The target was an aspartyl protease from a Deltaproteobacteria bacterium.

Target sequence: MGMTEVPVRVVNLADASRLAEVDLVVDSGAIYSVVPGGVLRRIGVEPHEVQTFDLAYGESVRSSVGDVRYEVADRSGAAPVIFGRRGDASLLGVVTRLRLDPLRRLLRPLRLMIA

Starting minibinder sequence: SMTFPEKRAEFARNLRTVQAGLVEARPLIDDPENLKEHQKLVKIAKRIAKLFKKAKTPKALKKVEKKFRKLILRFMKLLIKLMAEEEAKAAANQ

A model of the two together, with the target as the first chain:
Amino acid sequence: MGMTEVPVRVVNLADASRLAEVDLVVDSGAIYSVVPGGVLRRIGVEPHEVQTFDLAYGESVRSSVGDVRYEVADRSGAAPVIFGRRGDASLLGVVTRLRLDPLRRLLRPLRLMIA
Amino acid sequence: SMTFPEKRAEFARNLRTVQAGLVEARPLIDDPENLKEHQKLVKIAKRIAKLFKKAKTPKALKKVEKKFRKLILRFMKLLIKLMAEEEAKAAANQ
């Protein structure tokens, strides 16, 4: 079983012409999505706070947090983003996936087909 | 009531919708057990598409429709499981 990577467009909320496409790994253990900080800065996303995040094995890291619009296929939604450091995994987290509402959108046409 | 060509067109449209849904669901799955189920559903969908191309009579199409209904129900079960797992993770982080 391999890891699932998804191409995601990350869009500046203040300027929709500023965007980047990144491959994010779907990670059910990640609450928030992580995008390389260099990519976010290049498209003009500014962090609005610094938060402490607990890592596996009991360690903690402080990371910058901002907000972006995520676009996956024909779905989009605004959600927080963690500015990834060099070497950090680039992750599609639970909060982002819920904001895209993809599972309910997939389920609806199936229900209609069975009804 | 629908003619046979209309029934075939409707089935083809529904099959394309399910196949597209299976593709769109892939990035939402990271658990190995759920991934195995997804892979089986993709294989079943491909087999159904082959059978559909051969289904030239209403009777033959009905047999394919029965298999397609089973695929749909199984795919719905996977999606519902994924939704429950996502909701449980969100609740644990509150």
């Amino acid at each position: 079983m391999g890891m699932t990577e998804v191409p995601v467009r990350v869009v500046n909320l203040a300027d929709a012409s500023r965007l980047a496409e990144v491959d994010l790994v779907v990670d059910s253990g990640a609450i928030y999505s992580v995008v390389p900080g260099g990519v976010l800065r290049r498209i003009g996303v500014e962090p609005h706070e610094v938060q402490t995040f607990d890592l596996a094995y009991g360690e903690s890291v402080r990371s910058s947090v901002g907000d972006v619009r995520y676009e996956v296929a024909d779905r989009s939604g605004a959600a927080p983003v963690i500015f990834g450091r060099r070497g950090d995994a680039s992750l599609l987290g639970v909060v982002t996936r819920l904001r895209l509402d993809p599972l309910r959108r997939l389920l609806r046409p199936l229900r209609l087909m069975i009804a | 009531s629908m003619t046979f060509p209309e029934k075939r067109a409707e089935f083809a449209r529904n099959l394309r919708t399910v196949q597209a849904g299976l593709v769109e669901a892939r990035p939402l799955i990271d658990d190995p057990e759920n991934l195995k189920e997804h892979q089986k559903l993709v294989k079943i969908a491909k087999r159904i598409a082959k059978l559909f191309k051969k289904a030239k009579t209403p009777k033959a199409l009905k047999k394919v429709e029965k298999k397609f209904r089973k695929l749909i129900l199984r795919f719905m079960k996977l999606l519902i499981k994924l939704m429950a797992e996502e909701e449980a993770k969100a609740a644990a982080n509150q």

All structures and binding changes described here were predicted by computer, not measured in the lab.

The first candidate was P32S + F68Y + L73Y. Binder Pro32, in helix 2, had no steady contact; in helix 3, Phe68 grazed target Met113 and Leu73 rested against target Ile114. The result was a large predicted loss, and the complex could not be modelled reliably. The tyrosines may have suited this hydrophobic patch poorly, but the effects of the three swaps could not be separated.

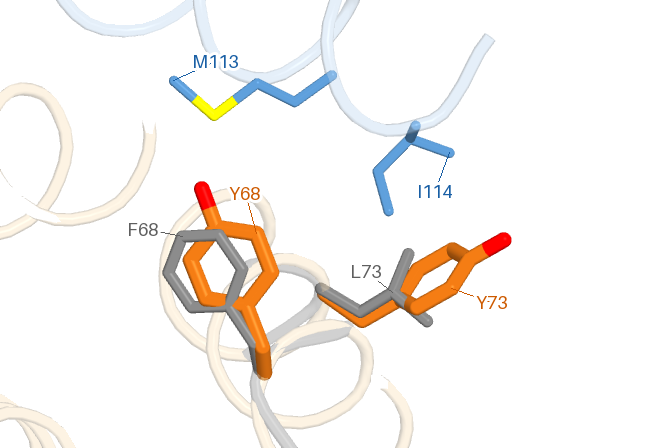
L73Y and F68Y laid onto the earlier pose near target Met113 and Ile114, with old side chains gray, new ones orange and target residues blue. The close-ups each come from a single predicted structure, whose polar contacts are dashed; the text goes by what most predictions agree on, which may be fewer bonds.

D30E lengthened an acidic loop residue of the binder that made no lasting contact with the target. The swap was predicted to be neutral and was not kept. The pose shifted, but the glutamate found no steady partner either.

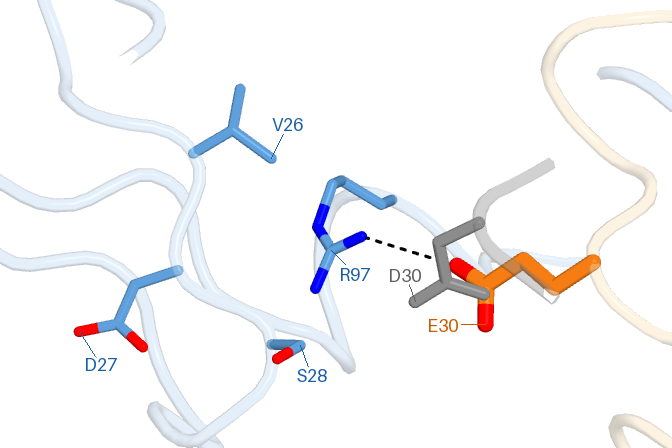
D30E near target Val26, Asp27, Ser28 and Arg97.

In helix 3, E86Y replaced a glutamate that only brushed target Leu98 and Leu103. This candidate came out behind the starting design in the prediction. Tyr86 hydrogen-bonded to target Arg99 and lay against it and Leu103, but the pose moved. The ring may have been too bulky to fit without disturbing the rest of the interface.

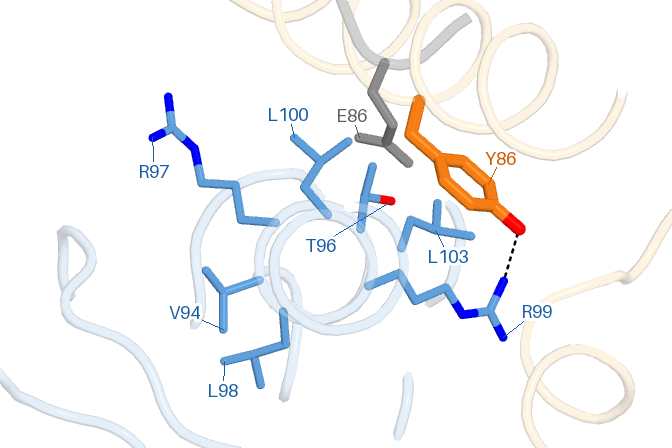
E86Y among target Arg97, Leu98, Arg99 and Leu103.

N93M altered the far end of helix 3, where the asparagine had no regular partner on the target. Predicted affinity hardly moved, and the starting design stayed. Although the pose shifted, the methionine also remained unengaged, so its greater hydrophobicity apparently went unused.

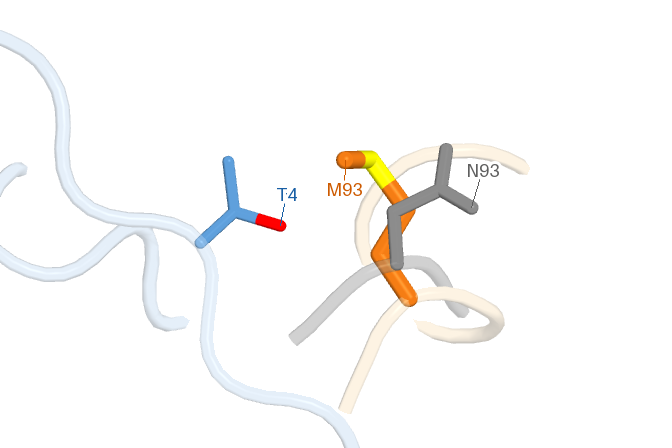
N93M near target Thr4, with the old binder laid onto the new pose.

Binder Ala25, in helix 1, lightly touched target Leu106 and was enlarged by A25F. The swap was predicted to be deleterious, and no dependable binding mode emerged. A plausible reading was that a space suited to a methyl group could not hold a phenyl ring.

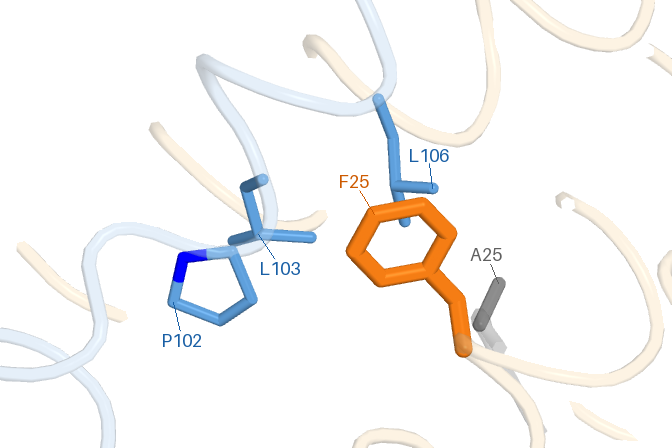
A25F laid onto the earlier pose beside target Pro102, Leu103 and Leu106.

D30Q + R69E + L82N combined a swap at the unengaged loop aspartate with two in helix 3. Binder Arg69 lay against target Ile114 and hydrogen-bonded to its backbone, while Leu82 met target Leu103. Predicted affinity fell sharply, and the binder could not be placed with confidence. Glutamate cannot normally donate a hydrogen bond as arginine does, and asparagine is a poor partner for leucine, so either swap could have contributed.

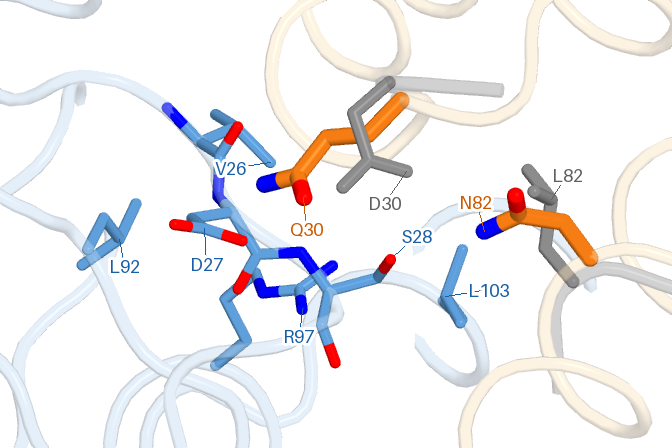
D30Q and L82N laid onto the earlier pose near target Asp27, Ser28, Arg97 and Leu103.

N93S put a smaller polar residue in place of the binder's unpartnered Asn93. By the score it was level with the starting design, which was retained. Ser93 touched Ile31 in a target loop, but so small a side chain probably buried too little surface to matter.

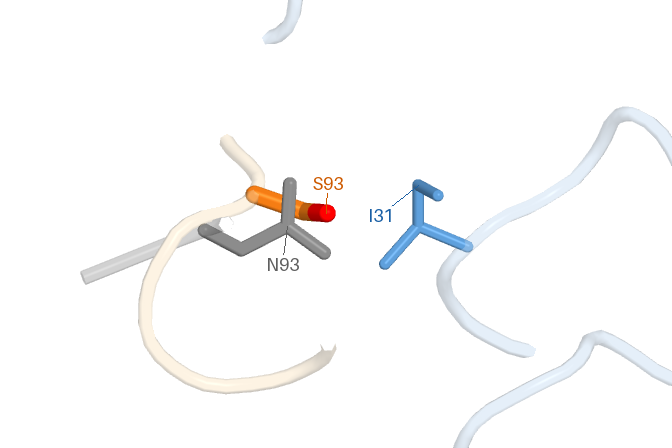
N93S beside target Ile31.

The next candidate was R16K + L28W + N93W. Neither Arg16, in binder helix 1, nor Asn93 had a steady contact, while Leu28, at the end of helix 1, lay against target Pro102 and Leu103. The combination gave a predicted gain and became the best design so far.

Trp28 kept the leucine's partners and reached target Val6, Val72 and Leu92, all on strands, as well as Arg97, with which it formed a backbone hydrogen bond. Trp93 settled against target Ile31 and Tyr32 and hydrogen-bonded to the tyrosine, whereas Lys16 stayed out of contact. Binder Pro27 also gained a backbone hydrogen bond with target Thr4. The broad indole rings probably helped by covering hydrophobic surface beyond the reach of smaller residues, although no swap could be credited individually.

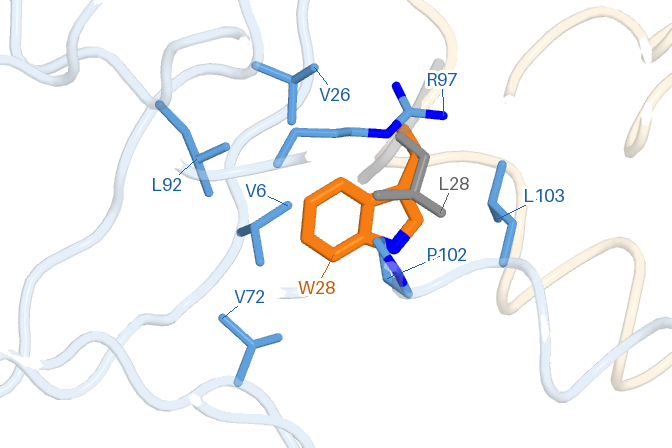
L28W among target Val6, Val72, Leu92, Arg97, Pro102 and Leu103.

W28L + D31L + L73K returned the binder's extensively packed Trp28 to leucine, replaced the unengaged loop residue Asp31, and put a charge where Leu73 met target Ile114. It was inferior by the score to the best design so far. In a shifted pose, Leu28 touched only target Arg99 and Leu103, and the bond between binder Pro27 and target Thr4 disappeared. Leu31 found no partner, and Lys73 still reached Ile114. A new salt bridge from binder Asp30 to Arg99 apparently could not offset the losses, of which the tryptophan's packing was the most conspicuous.

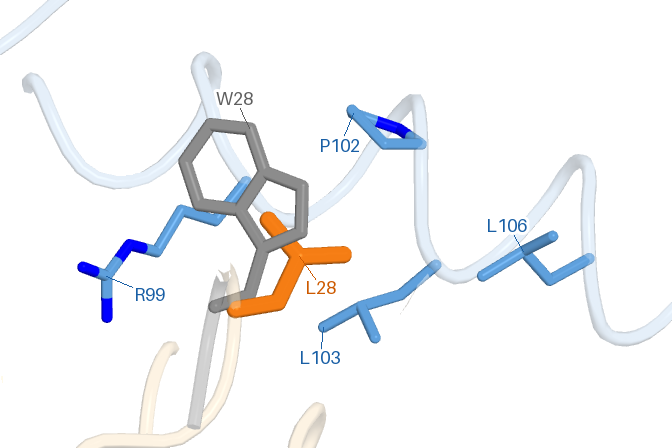
W28L near target Arg99, Pro102, Leu103 and Leu106, with the old binder laid onto the new pose.

W28L + D31L + I80Q paired the same two swaps with one at binder Ile80, which sat against target Leu107. This candidate came out far behind in the prediction. The pose moved again, and Leu28 touched target Pro102 and Leu103 and made a backbone hydrogen bond with Arg99, but missed the strands. Binder Glu24 lost a salt bridge to target Arg105, and Pro27 its bond to Thr4. Gln80 still met Leu107, so a polar amide on a hydrophobic surface may have compounded the loss of the tryptophan.

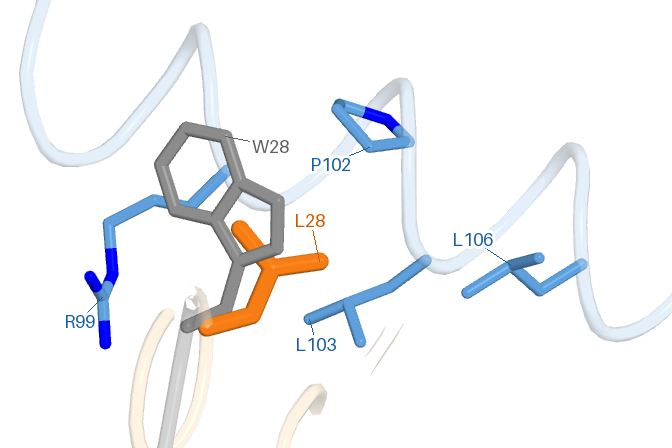
W28L beside target Arg99, Pro102, Leu103 and Leu106, with the old binder laid onto the new pose.

E86D shortened binder Glu86, which in the best design so far lay against target Arg97 and formed a salt bridge with it. The swap was predicted to be beneficial and was carried forward. Asp86 preserved the bridge and now nestled against target Val94 and Leu98. Together with the earlier tyrosine result, this suggested a site suited to a compact acid, which can pair with the arginine while giving up less flexibility than glutamate.

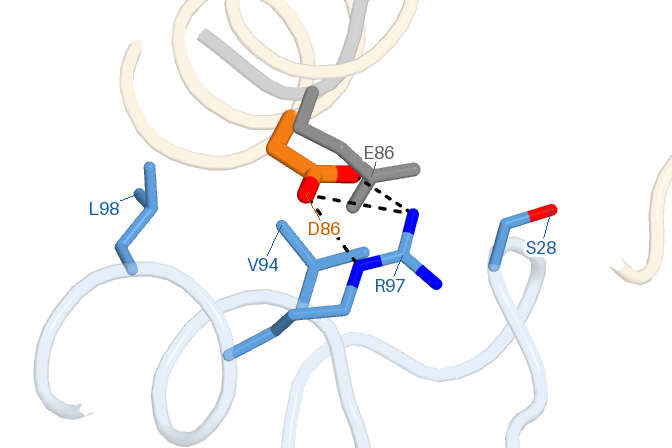
E86D with target Ser28, Val94, Arg97 and Leu98.

R26K + R69T + L73N changed binder Arg26, in helix 1, which skimmed target Thr4, along with Arg69 and Leu73, which both packed against target Ile114; Arg69 also bonded to its backbone. Predicted affinity fell, and the swaps were dropped. Lys26 behaved much like the arginine, but Thr69 and Asn73 scarcely reached Ile114, and the hydrogen bond was gone. A looser hold on this end of the target was the likely cause.

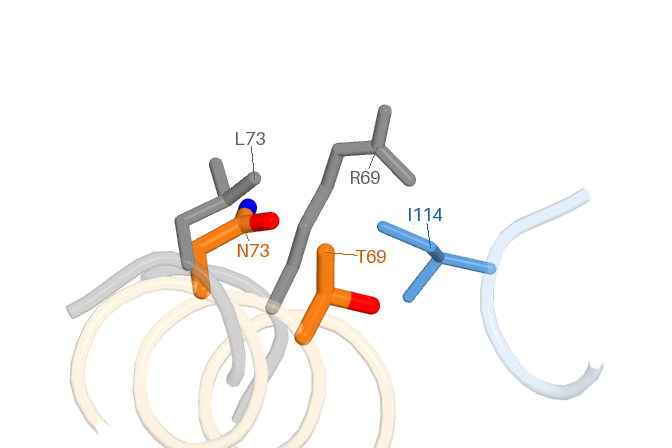
R69T and L73N beside target Ile114.

E24D trimmed a helix 1 glutamate that paired with target Arg105 and rested on Leu106. The prediction was essentially unchanged, so Glu24 stayed. Aspartate kept both interactions, and added contacts from binder Thr17 to target Pro109 and binder Pro32 to target Met1 made no evident difference. Either length of acid seemed adequate here.

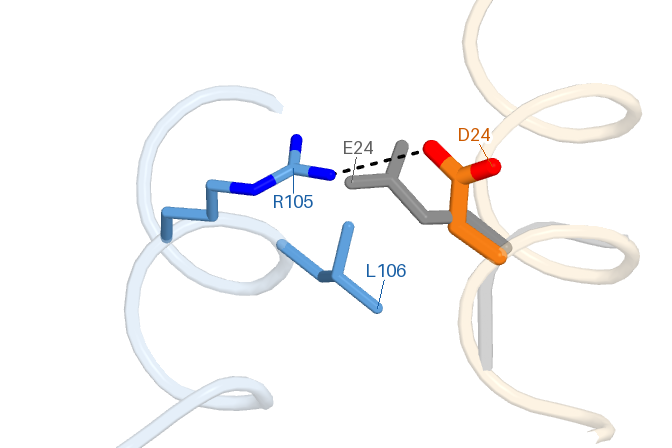
E24D with target Arg105 and Leu106.

With A90E, a charge entered helix 3 where an alanine had only grazed target Val94 and Leu98. The candidate was superior by the score and became the best design so far. Glu90 lay along Leu98 and formed a salt bridge with target Arg99. Elsewhere, binder Trp28 gained contact with target Leu100, while binder Lys89 lost a hydrogen bond to target Ser28. Glutamate probably fitted because its methylene groups could cover the leucine while its carboxylate reached the arginine.

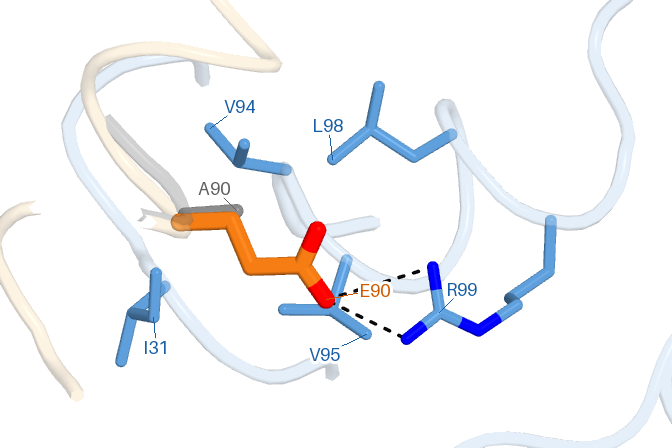
A90E near target Val94, Leu98 and Arg99.

R69W exchanged the binder arginine that touched target Ile114 and bonded to its backbone for an aromatic residue. The outcome was a predicted loss, and the arginine was retained. Trp69 still lay against Ile114 but made no hydrogen bond. Binder Leu73 lost its contact with Ile114, and Trp28 its contact with target Leu100. As with the glutamate and threonine tried here in combinations, the result fitted a need for a long, flexible hydrogen-bond donor.

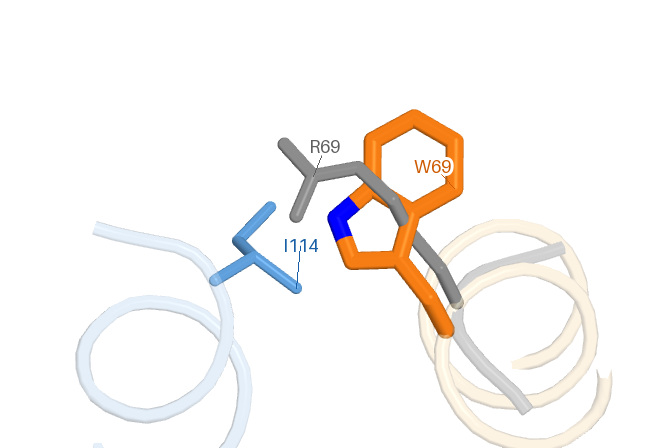
R69W beside target Ile114.

F75Y added a hydroxyl to a helix 3 phenylalanine that rested against target Leu110. It came out behind the best design so far in the prediction. Tyr75 kept that contact but gained no hydrogen bond to the target, and the distant binder Trp93 lost touch with target Phe53. An unsatisfied hydroxyl may have been costly, though the local contacts did not explain the result.

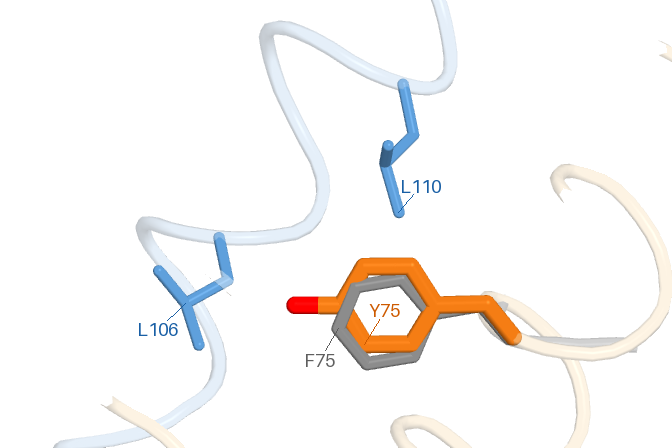
F75Y near target Leu106 and Leu110.

The best design overall carried R16K + L28W + E86D + A90E + N93W. It was far superior to the starting design by the score, and its interface was predicted with confidence.

Final sequence: SMTFPEKRAEFARNLKTVQAGLVEARPWIDDPENLKEHQKLVKIAKRIAKLFKKAKTPKALKKVEKKFRKLILRFMKLLIKLMAEDEAKEAAWQ

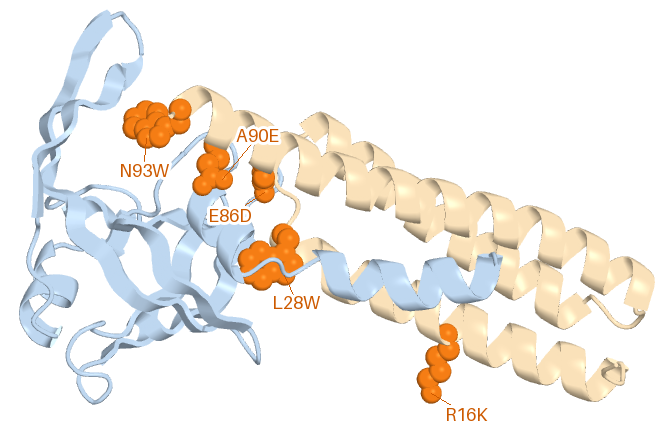
The final complex, with the target pale blue, the binder pale orange and side chains that differ from the start shown as orange spheres.

Against this target, the predictions favored a hydrophobic binder face along the helical surface from target Leu103 to Ile114. Binder Ile72, Leu73, Phe75, Met76, Leu79, Ile80, Leu82 and Met83 supplied most of it, with Arg69 bonding to the Ile114 backbone. They also favored tryptophans at binder positions 28 and 93, tested together: the first reached target Val6, Val72 and Leu92, and the second covered target Ile31, Tyr32 and Phe53.

The target's arginines were matched by binder acids in the models: a short Asp86 for Arg97, Glu90 for Arg99, either acid at position 24 for Arg105, and the untested Glu87 for Arg104. The predictions argued against large rings at binder positions 25, 69 and 86 and a hydroxyl on Phe75. With less certainty, because the swaps came in groups, they also argued against shrinking Trp28 or placing polar residues at positions 73, 80 and 82.